The target is 2-amino-4-hydroxy-6-hydroxymethyldihydropteridine pyrophosphokinase from Acidobacteriota.

Target sequence: MLNAARVLIATGNELLTTDRGLLTTTADCGILIGITTDNCLFRSKTNTNIYVGLGSNLGDRARNLLLGVRGMLEAGLEINRLSNIYETEAISETPQPAFLNMVAELKATSAPPPEKLLARLLRVEYALGRTRDVRMGPRTLDLDLLLYSDETSNSDFLTLPHPRLHERRFVLVPLAELAPNVMHPTLKKTISELLAETSDASAVTRWQP

Starting minibinder sequence: GVKKLTPQELLRILVKVDREVKQLENGEEEIDDPVTDEEMASLQAFFEDLAARDGELKPVLKFLNKLKAKLKALKAQ

Here is the predicted structure of the unmutated complex.
């Protein structure tokens, strides 16, 4: 007897078959999958992707995001999708310009290991004018490693998942656009659930250029 | 003329060019949603304008020109 997960994977659309109380047509595969596999598919999806946050609050912010995406591609990273661009207010003790934020989905099967990926992201930031003389000030570009598949890490150089992703609407909104059903491997909640539960009340709006 | 595109549209075209290059490098026979001439022209015009306004951004145009050359070479095979 096949379990529901096996039937779904094997079919592309097939099969069928025969068992009691069963599927009767491949033309209705989406409907029958919804009836018999709802609980399996949406709750068992394994994250096989990497998510990188991009942010800029200095100069021509949209240009900086474009240069960041170009830098990631030039560094050999393979991007599947990009979220929309959102505008958010910086929260700090001193006033700072508003950010533009977005999220990129990278393919994990072609990516370097997490520490090497972080090193490539830091080089992209550096090439785009990250200033070492100004700690905690505005930045031309921030690249944040948010999720690397279901990996966890808590080293001095790399915390995975990103330690604040669940606290930040400017991360959660674009991330939920791309990956609403991805499970946070430590908190055991989907990105959509984290977005609904966060106490961050910051305004995050789709950017209109 | 070349249509003026939003930054989001330009970003998606840039990723699309890179994806097509990688698909062709991997020997894929069918390319989903290949870059159109109009899309490439729009991206080219944007990077040319960017480099003209700030000479320090000329490497951005060089990057696009490398992708275009690679794409042309791969399609000629």
């Amino acid at each position: 007897m096949l379990n529901a997960a096996r039937v779904l994977i094997a079919t592309g659309n097939e099969l069928l078959t025969t068992d009691r109380g069963l599927l009767t047509t491949t033309a209705d595969c989406g409907i029958l999958i919804g009836i018999t596999t709802d609980n399996c598919l949406f709750r068992s999806k394994t994250n096989t992707n990497i998510y990188v946050g991009l942010g800029s609050n200095l100069g021509d912010r949209a240009r900086n995001l474009l240069l960041g995406v170009r830098g990631m591609l030039e560094a050999g990273l393979e991007i599947n999708r990009l979220s929309n661009i959102y505008e958010t207010e910086a929260i700090s003790e001193t006033p700072q310009p508003a950010f533009l934020n977005m999220v990129a989905e990278l393919k994990a099967t072609s990516a370097p290991p997490p520490e090497k990926l972080l090193a490539r992201l830091l080089r992209v930031e550096y090439a785009l004018g990250r200033t070492r003389d100004v700690r905690m000030g505005p930045r031309t570009l921030d690249l944040d490693l948010l999720l690397y598949s279901d990996e966890t890490s808590n080293s001095d150089f790399l915390t995975l998942p990103h330690p604040r992703l669940h606290e930040r609407r400017f991360v959660l909104v674009p991330l939920a656009e791309l990956a609403p059903n991805v499970m946070h491997p430590t908190l055991k909640k989907t990105i959509s659930e984290l977005l609904a539960e966060t106490s961050d009340a910051s305004a995050v709006t789709r950017w209109q250029p | 003329g070349v249509k003026k595109l939003t930054p989001q549209e330009l970003l998606r075209i840039l990723v699309k060019v890179d994806r097509e290059v990688k698909q062709l490098e991997n020997g894929e026979e069918e390319i989903d949603d290949p870059v159109t001439d109009e899309e490439m022209a729009s991206l080219q015009a944007f990077f040319e304008d960017l480099a003209a306004r700030d000479g320090e951004l000329k490497p951005v145009l060089k990057f696009l020109n490398k992708l275009k050359a690679k794409l042309k070479a791969l399609k000629a095979q």

All structures and binding outcomes described here come from a predictive model, and none has been measured.

What do Q8E and L14E, both in the binder's first helix, do to the starting design?

Result: The modelled interaction gets weaker, so the start remains the working design. E8 gains a salt bridge to target R206 and a hydrogen bond to the backbone of target I85. E14 forms a salt bridge with target R70 and touches L66, but gives up leucine's packing against target L73. The new charge pairs may not repay the loss of hydrophobic contact, though the two substitutions cannot be judged separately.

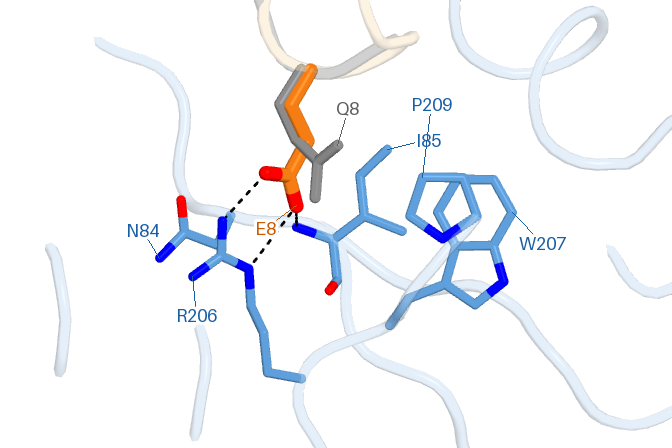
Q8E, with the old side chain in gray, the new one in orange, and target residues including N84, I85 and R206 in blue. Throughout, dashed lines are the polar contacts of just the one model drawn; the text goes by what most predictions agree on, which may be fewer bonds.

How does the binder fare with R12E in helix 1 and L57F in helix 3?

Result: This design scores below the working design. Glutamate loses arginine's hydrogen bond to target N84. F57 still meets target R63, but neither it nor binder V60 now rests against target L67. Uncovering that leucine is a plausible cost, although either substitution could be responsible.

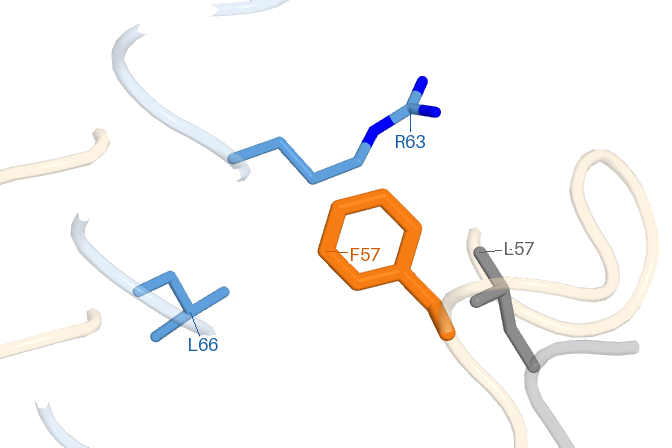
L57F beside target R63 and L66, with the old binder superimposed on the new pose.

What happens with L11V alone, in helix 1?

Result: The substitution is expected to reduce affinity and is dropped. Binder L11 sits against target L66, V69 and M102. Valine keeps the first two and picks up target L82, but no longer reaches M102. Both side chains are hydrophobic, so leucine's length and shape appear to matter in this patch.

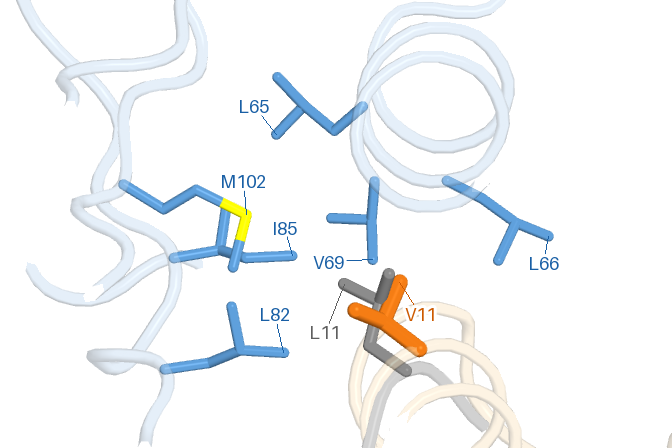
L11V among target residues including L66, V69, L82 and M102.

What about L11W, together with F63N in helix 3?

Result: By the model, this design is far less likely to bind, and it is set aside. It cannot be placed reliably on the target, so only the old contacts offer clues. Tryptophan may crowd the space that L11 fills, while the small, polar asparagine seems a poor replacement for a ring lying across target R70, L73 and E74.

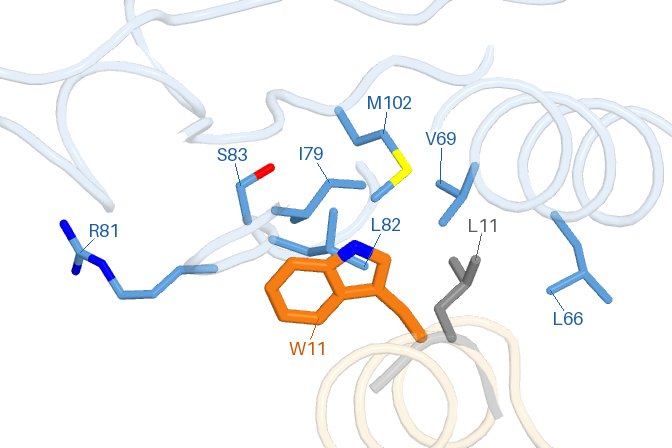
L11W overlaid on the earlier design's pose, near target L66, V69, L82 and M102.

How does helix 1 take L11Y combined with L14W?

Result: The pair scores far below the working design, and both leucines stay. Again the model settles on no dependable binding arrangement. Binder L11 and L14 normally meet the target helix that carries L66, V69, R70 and L73, and two bulky aromatics could keep the helices from sitting together.

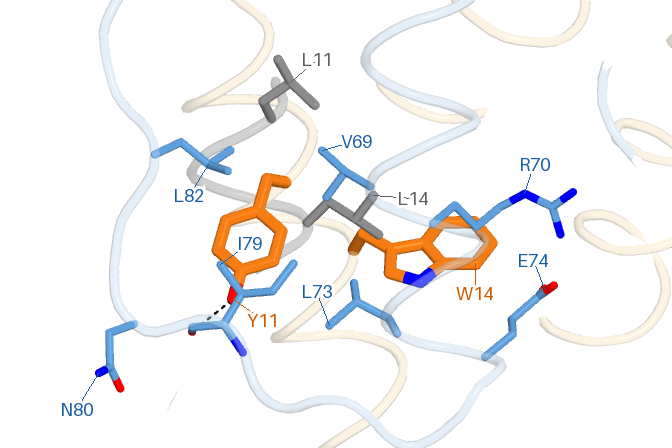
L11Y and L14W, with target residues including V69, R70, L73 and L82.

What follows from P7I in helix 1 and V60L in helix 3?

Result: The modelled interaction gets much stronger, and both substitutions enter the working design. Where V60 touches only target L67, the longer leucine spans L66, L67 and R70. I7 keeps proline's contact with target W207 but loses A62 and P209, while binder Q8 gains a hydrogen bond to the W207 backbone. Fuller hydrophobic packing at position 60 is an attractive explanation, but this design does not isolate it.

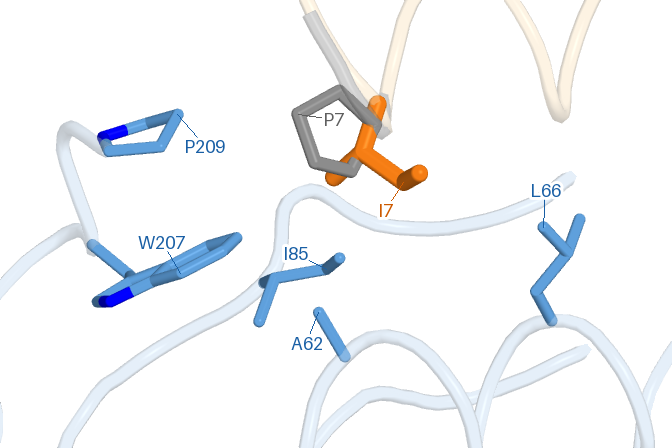
P7I near target A62, L66, I85, W207 and P209.

What if those same positions become aromatic, through I7Y and L60F?

Result: A large drop in affinity is predicted, so I7 and L60 remain. Tyrosine contacts target A62 in place of W207. Phenylalanine holds on to target L67 and R70 but loses L66. Each ring gives up a hydrophobic partner, suggesting that at least one fits poorly despite its greater size.

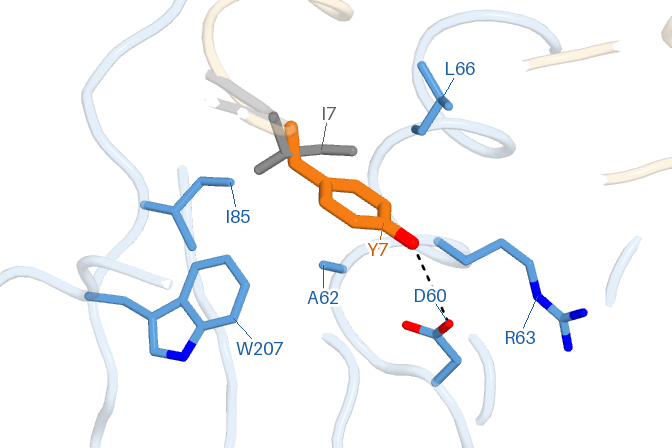
I7Y with target residues including A62, R63 and W207.

Does L10A, in helix 1, make a difference?

Result: It scores above the working design and is carried forward. Neither leucine nor alanine here makes lasting contact with the target. Elsewhere, binder F47 loses its packing against target L66, and binder E56 its salt bridge to target R63. The contacts do not explain the gain; a smaller side chain might let the binder's helices settle differently.

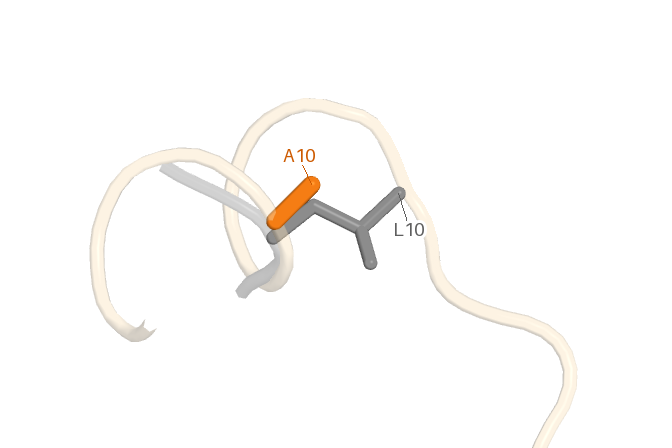
L10A, with no target residue near enough to be drawn.

What is the effect of pairing L60F with F63Y in helix 3?

Result: The modelled interaction becomes much weaker, and neither substitution is kept. F60 meets target L66, L67 and R70, just as leucine does. Y63 retains target R70 and E74 but loses L73, while binder E56 regains its salt bridge to target R63. A rigid ring at 60 or an added hydroxyl at 63 may disturb the fit along this target helix.

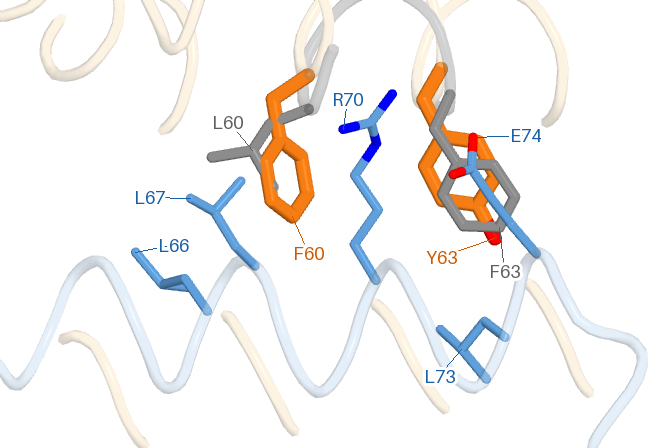
L60F and F63Y alongside target L66, L67, R70, L73 and E74.

How does L50F, in helix 2, compare?

Result: The model makes this design less likely to bind, so L50 stays. Leucine only grazes target R63 and L66, whereas phenylalanine presses more fully against L66. That closer contact does not account for the decline, though the ring could be harder to accommodate within the binder itself.

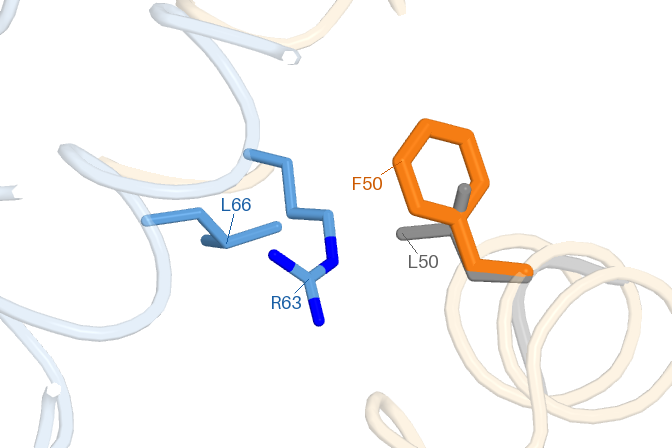
L50F next to target R63 and L66.

And F46Y, also in helix 2?

Result: Predicted binding is essentially unchanged, and the working design keeps F46. Either ring just brushes target L66, so the extra hydroxyl seems to have little to gain or disrupt. A new contact between binder I7 and target I85 brings no evident benefit.

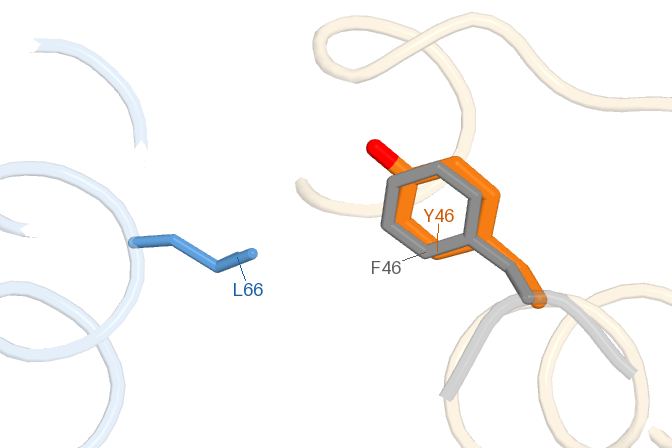
F46Y beside target L66.

What comes of I7P, which restores the starting residue, along with P59V in helix 3?

Result: The pair is expected to enhance affinity, and both join the working design. I7, which by now touches target A62, L66 and W207, gives way to a proline against W207 and P209. V59 rests on target R70, which P59 only skims. Binder T6 also gains contact with target P209, and binder R12 adds a hydrogen bond to the backbone of target L82 and a salt bridge to E177. Proline is generally comfortable at a helix's start and disruptive further in, which could favor this arrangement, but each substitution's share is unknown.

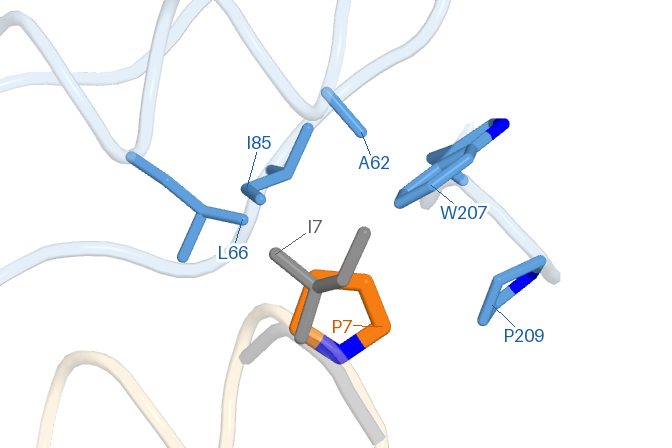
I7P with target A62, L66, I85, W207 and P209.

What does R12Y do in helix 1?

Result: The design scores about level with the working design, which keeps R12. Arginine hydrogen-bonds to target N84 and the L82 backbone and pairs with E177, while tyrosine makes only glancing contact with L82. Those polar interactions may be worth little overall, perhaps because water competes for the same groups.

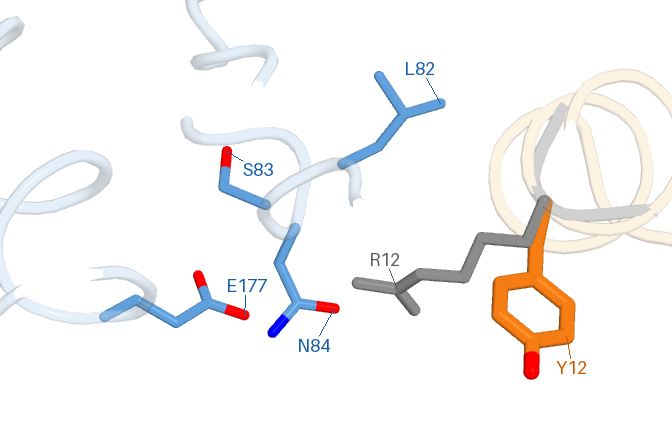
R12Y near target L82, S83, N84 and E177.

How about R12L at the same position?

Result: Expected affinity again holds steady, and R12 is retained. Leucine trades arginine's polar links for hydrophobic contact with target L82. With three such different side chains faring alike, position 12 looks tolerant, although glutamate appears only in the earlier paired substitution and remains uncertain.

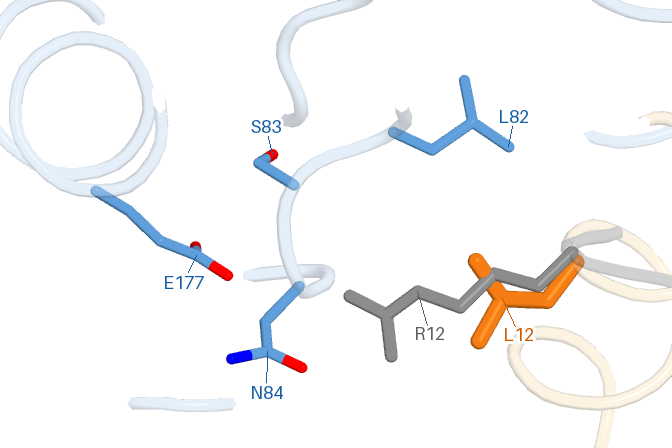
R12L near target L82, S83, N84 and E177.

Does Q8T, near the start of helix 1, change the picture?

Result: By the model, binding is about as likely as before, and Q8 stays. Glutamine lies against target I85 and hydrogen-bonds to its backbone. The shorter threonine only lightly touches target S83, N84 and I85, so that hydrogen bond appears dispensable.

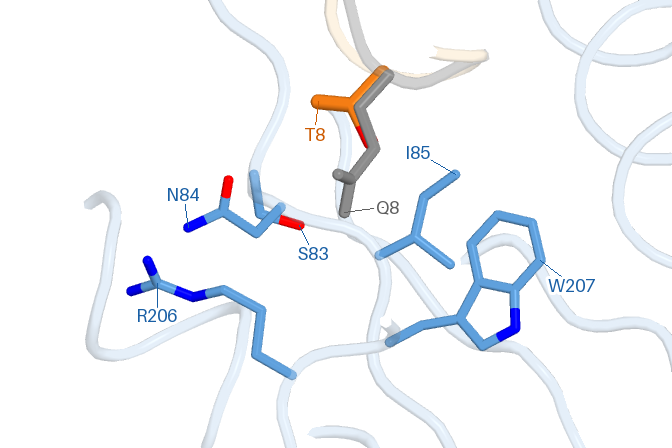
Q8T with target residues including S83, N84 and I85.

What happens when helix 1 carries L14R?

Result: Predicted affinity falls sharply, and the substitution is discarded. Binder L14 lies against target L73, whereas the arginine variant has no trustworthy placement. A long, charged side chain probably suits this hydrophobic spot poorly, and nearby target R70 could add repulsion. The earlier designs containing L14E and L14W agree with a preference for leucine, though each carries a second substitution.

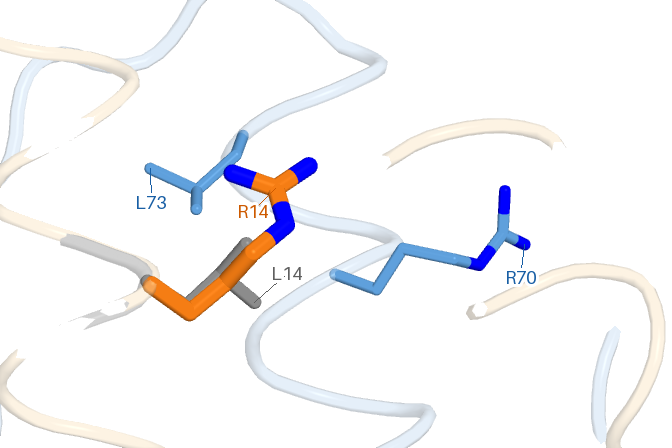
L14R superimposed on the earlier design's pose, beside target R70 and L73.

How do L60F and F63Y behave now that the binder has P7 and V59?

Result: They score below the working design and are not adopted. F60 matches leucine's contacts with target L66, L67 and R70, and this time Y63 keeps target L73 as well as R70 and E74. Lost partners therefore cannot explain this decline. The shape of the packing or the cost of burying a hydroxyl may matter instead.

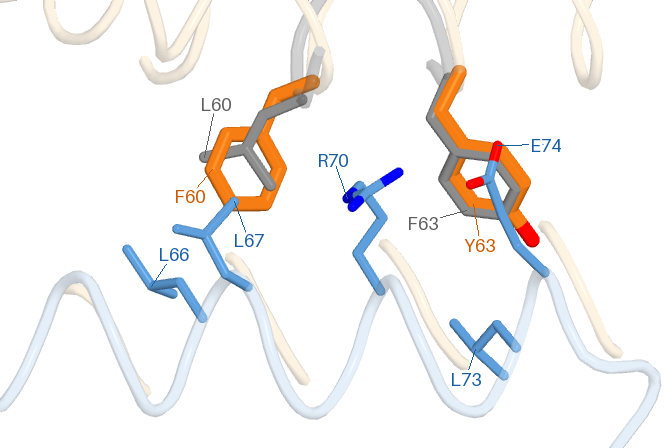
L60F and F63Y with target L66, L67, R70, L73 and E74.

The best design overall carries L10A, P59V and V60L, with position 7 back at proline. It scores far above the start, and its interface is predicted with confidence.

Final sequence: GVKKLTPQEALRILVKVDREVKQLENGEEEIDDPVTDEEMASLQAFFEDLAARDGELKVLLKFLNKLKAKLKALKAQ

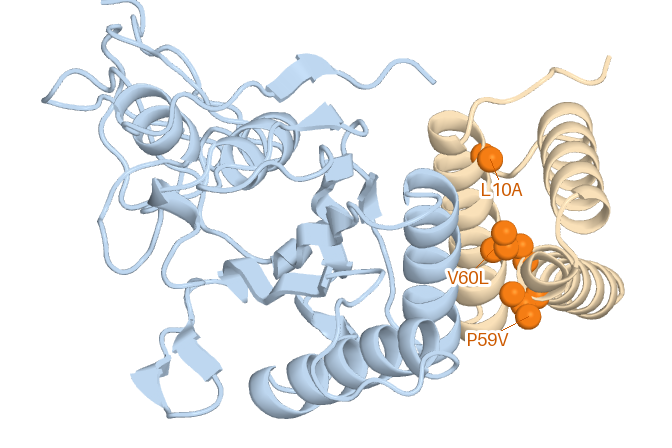
The final complex, with the target in pale blue, the binder in pale orange and the side chains that differ from the start as orange spheres.

The predictions favor a binder that covers the target's hydrophobic surface around L66, L67, V69 and L73 with closely sized side chains from helices 1 and 3. Binder position 11 favors leucine, which reaches target M102, and position 14 favors leucine against target L73. On helix 3, the preferred combination is V59, L60 and F63, all meeting target R70, although the evidence for each comes from paired substitutions. Binder L57 covers target L67, P7 sits against target W207 and P209, and alanine is favored over leucine at position 10, away from the interface.

Polar contacts surround this core, including salt bridges from binder D54 and E56 to target R63 and from binder K66 to target E74, none of them tested by substitution. Binder positions 8, 12 and 46 accept some variety with little predicted effect. The model argues against shortening L11, putting a charge at 14 or placing phenylalanine at 50, and every design that introduces an aromatic ring at 7, 11, 14, 57 or 60 scores lower, always alongside another substitution. For this target, the predictions favor well-fitted hydrophobic side chains over added bulk or extra salt bridges.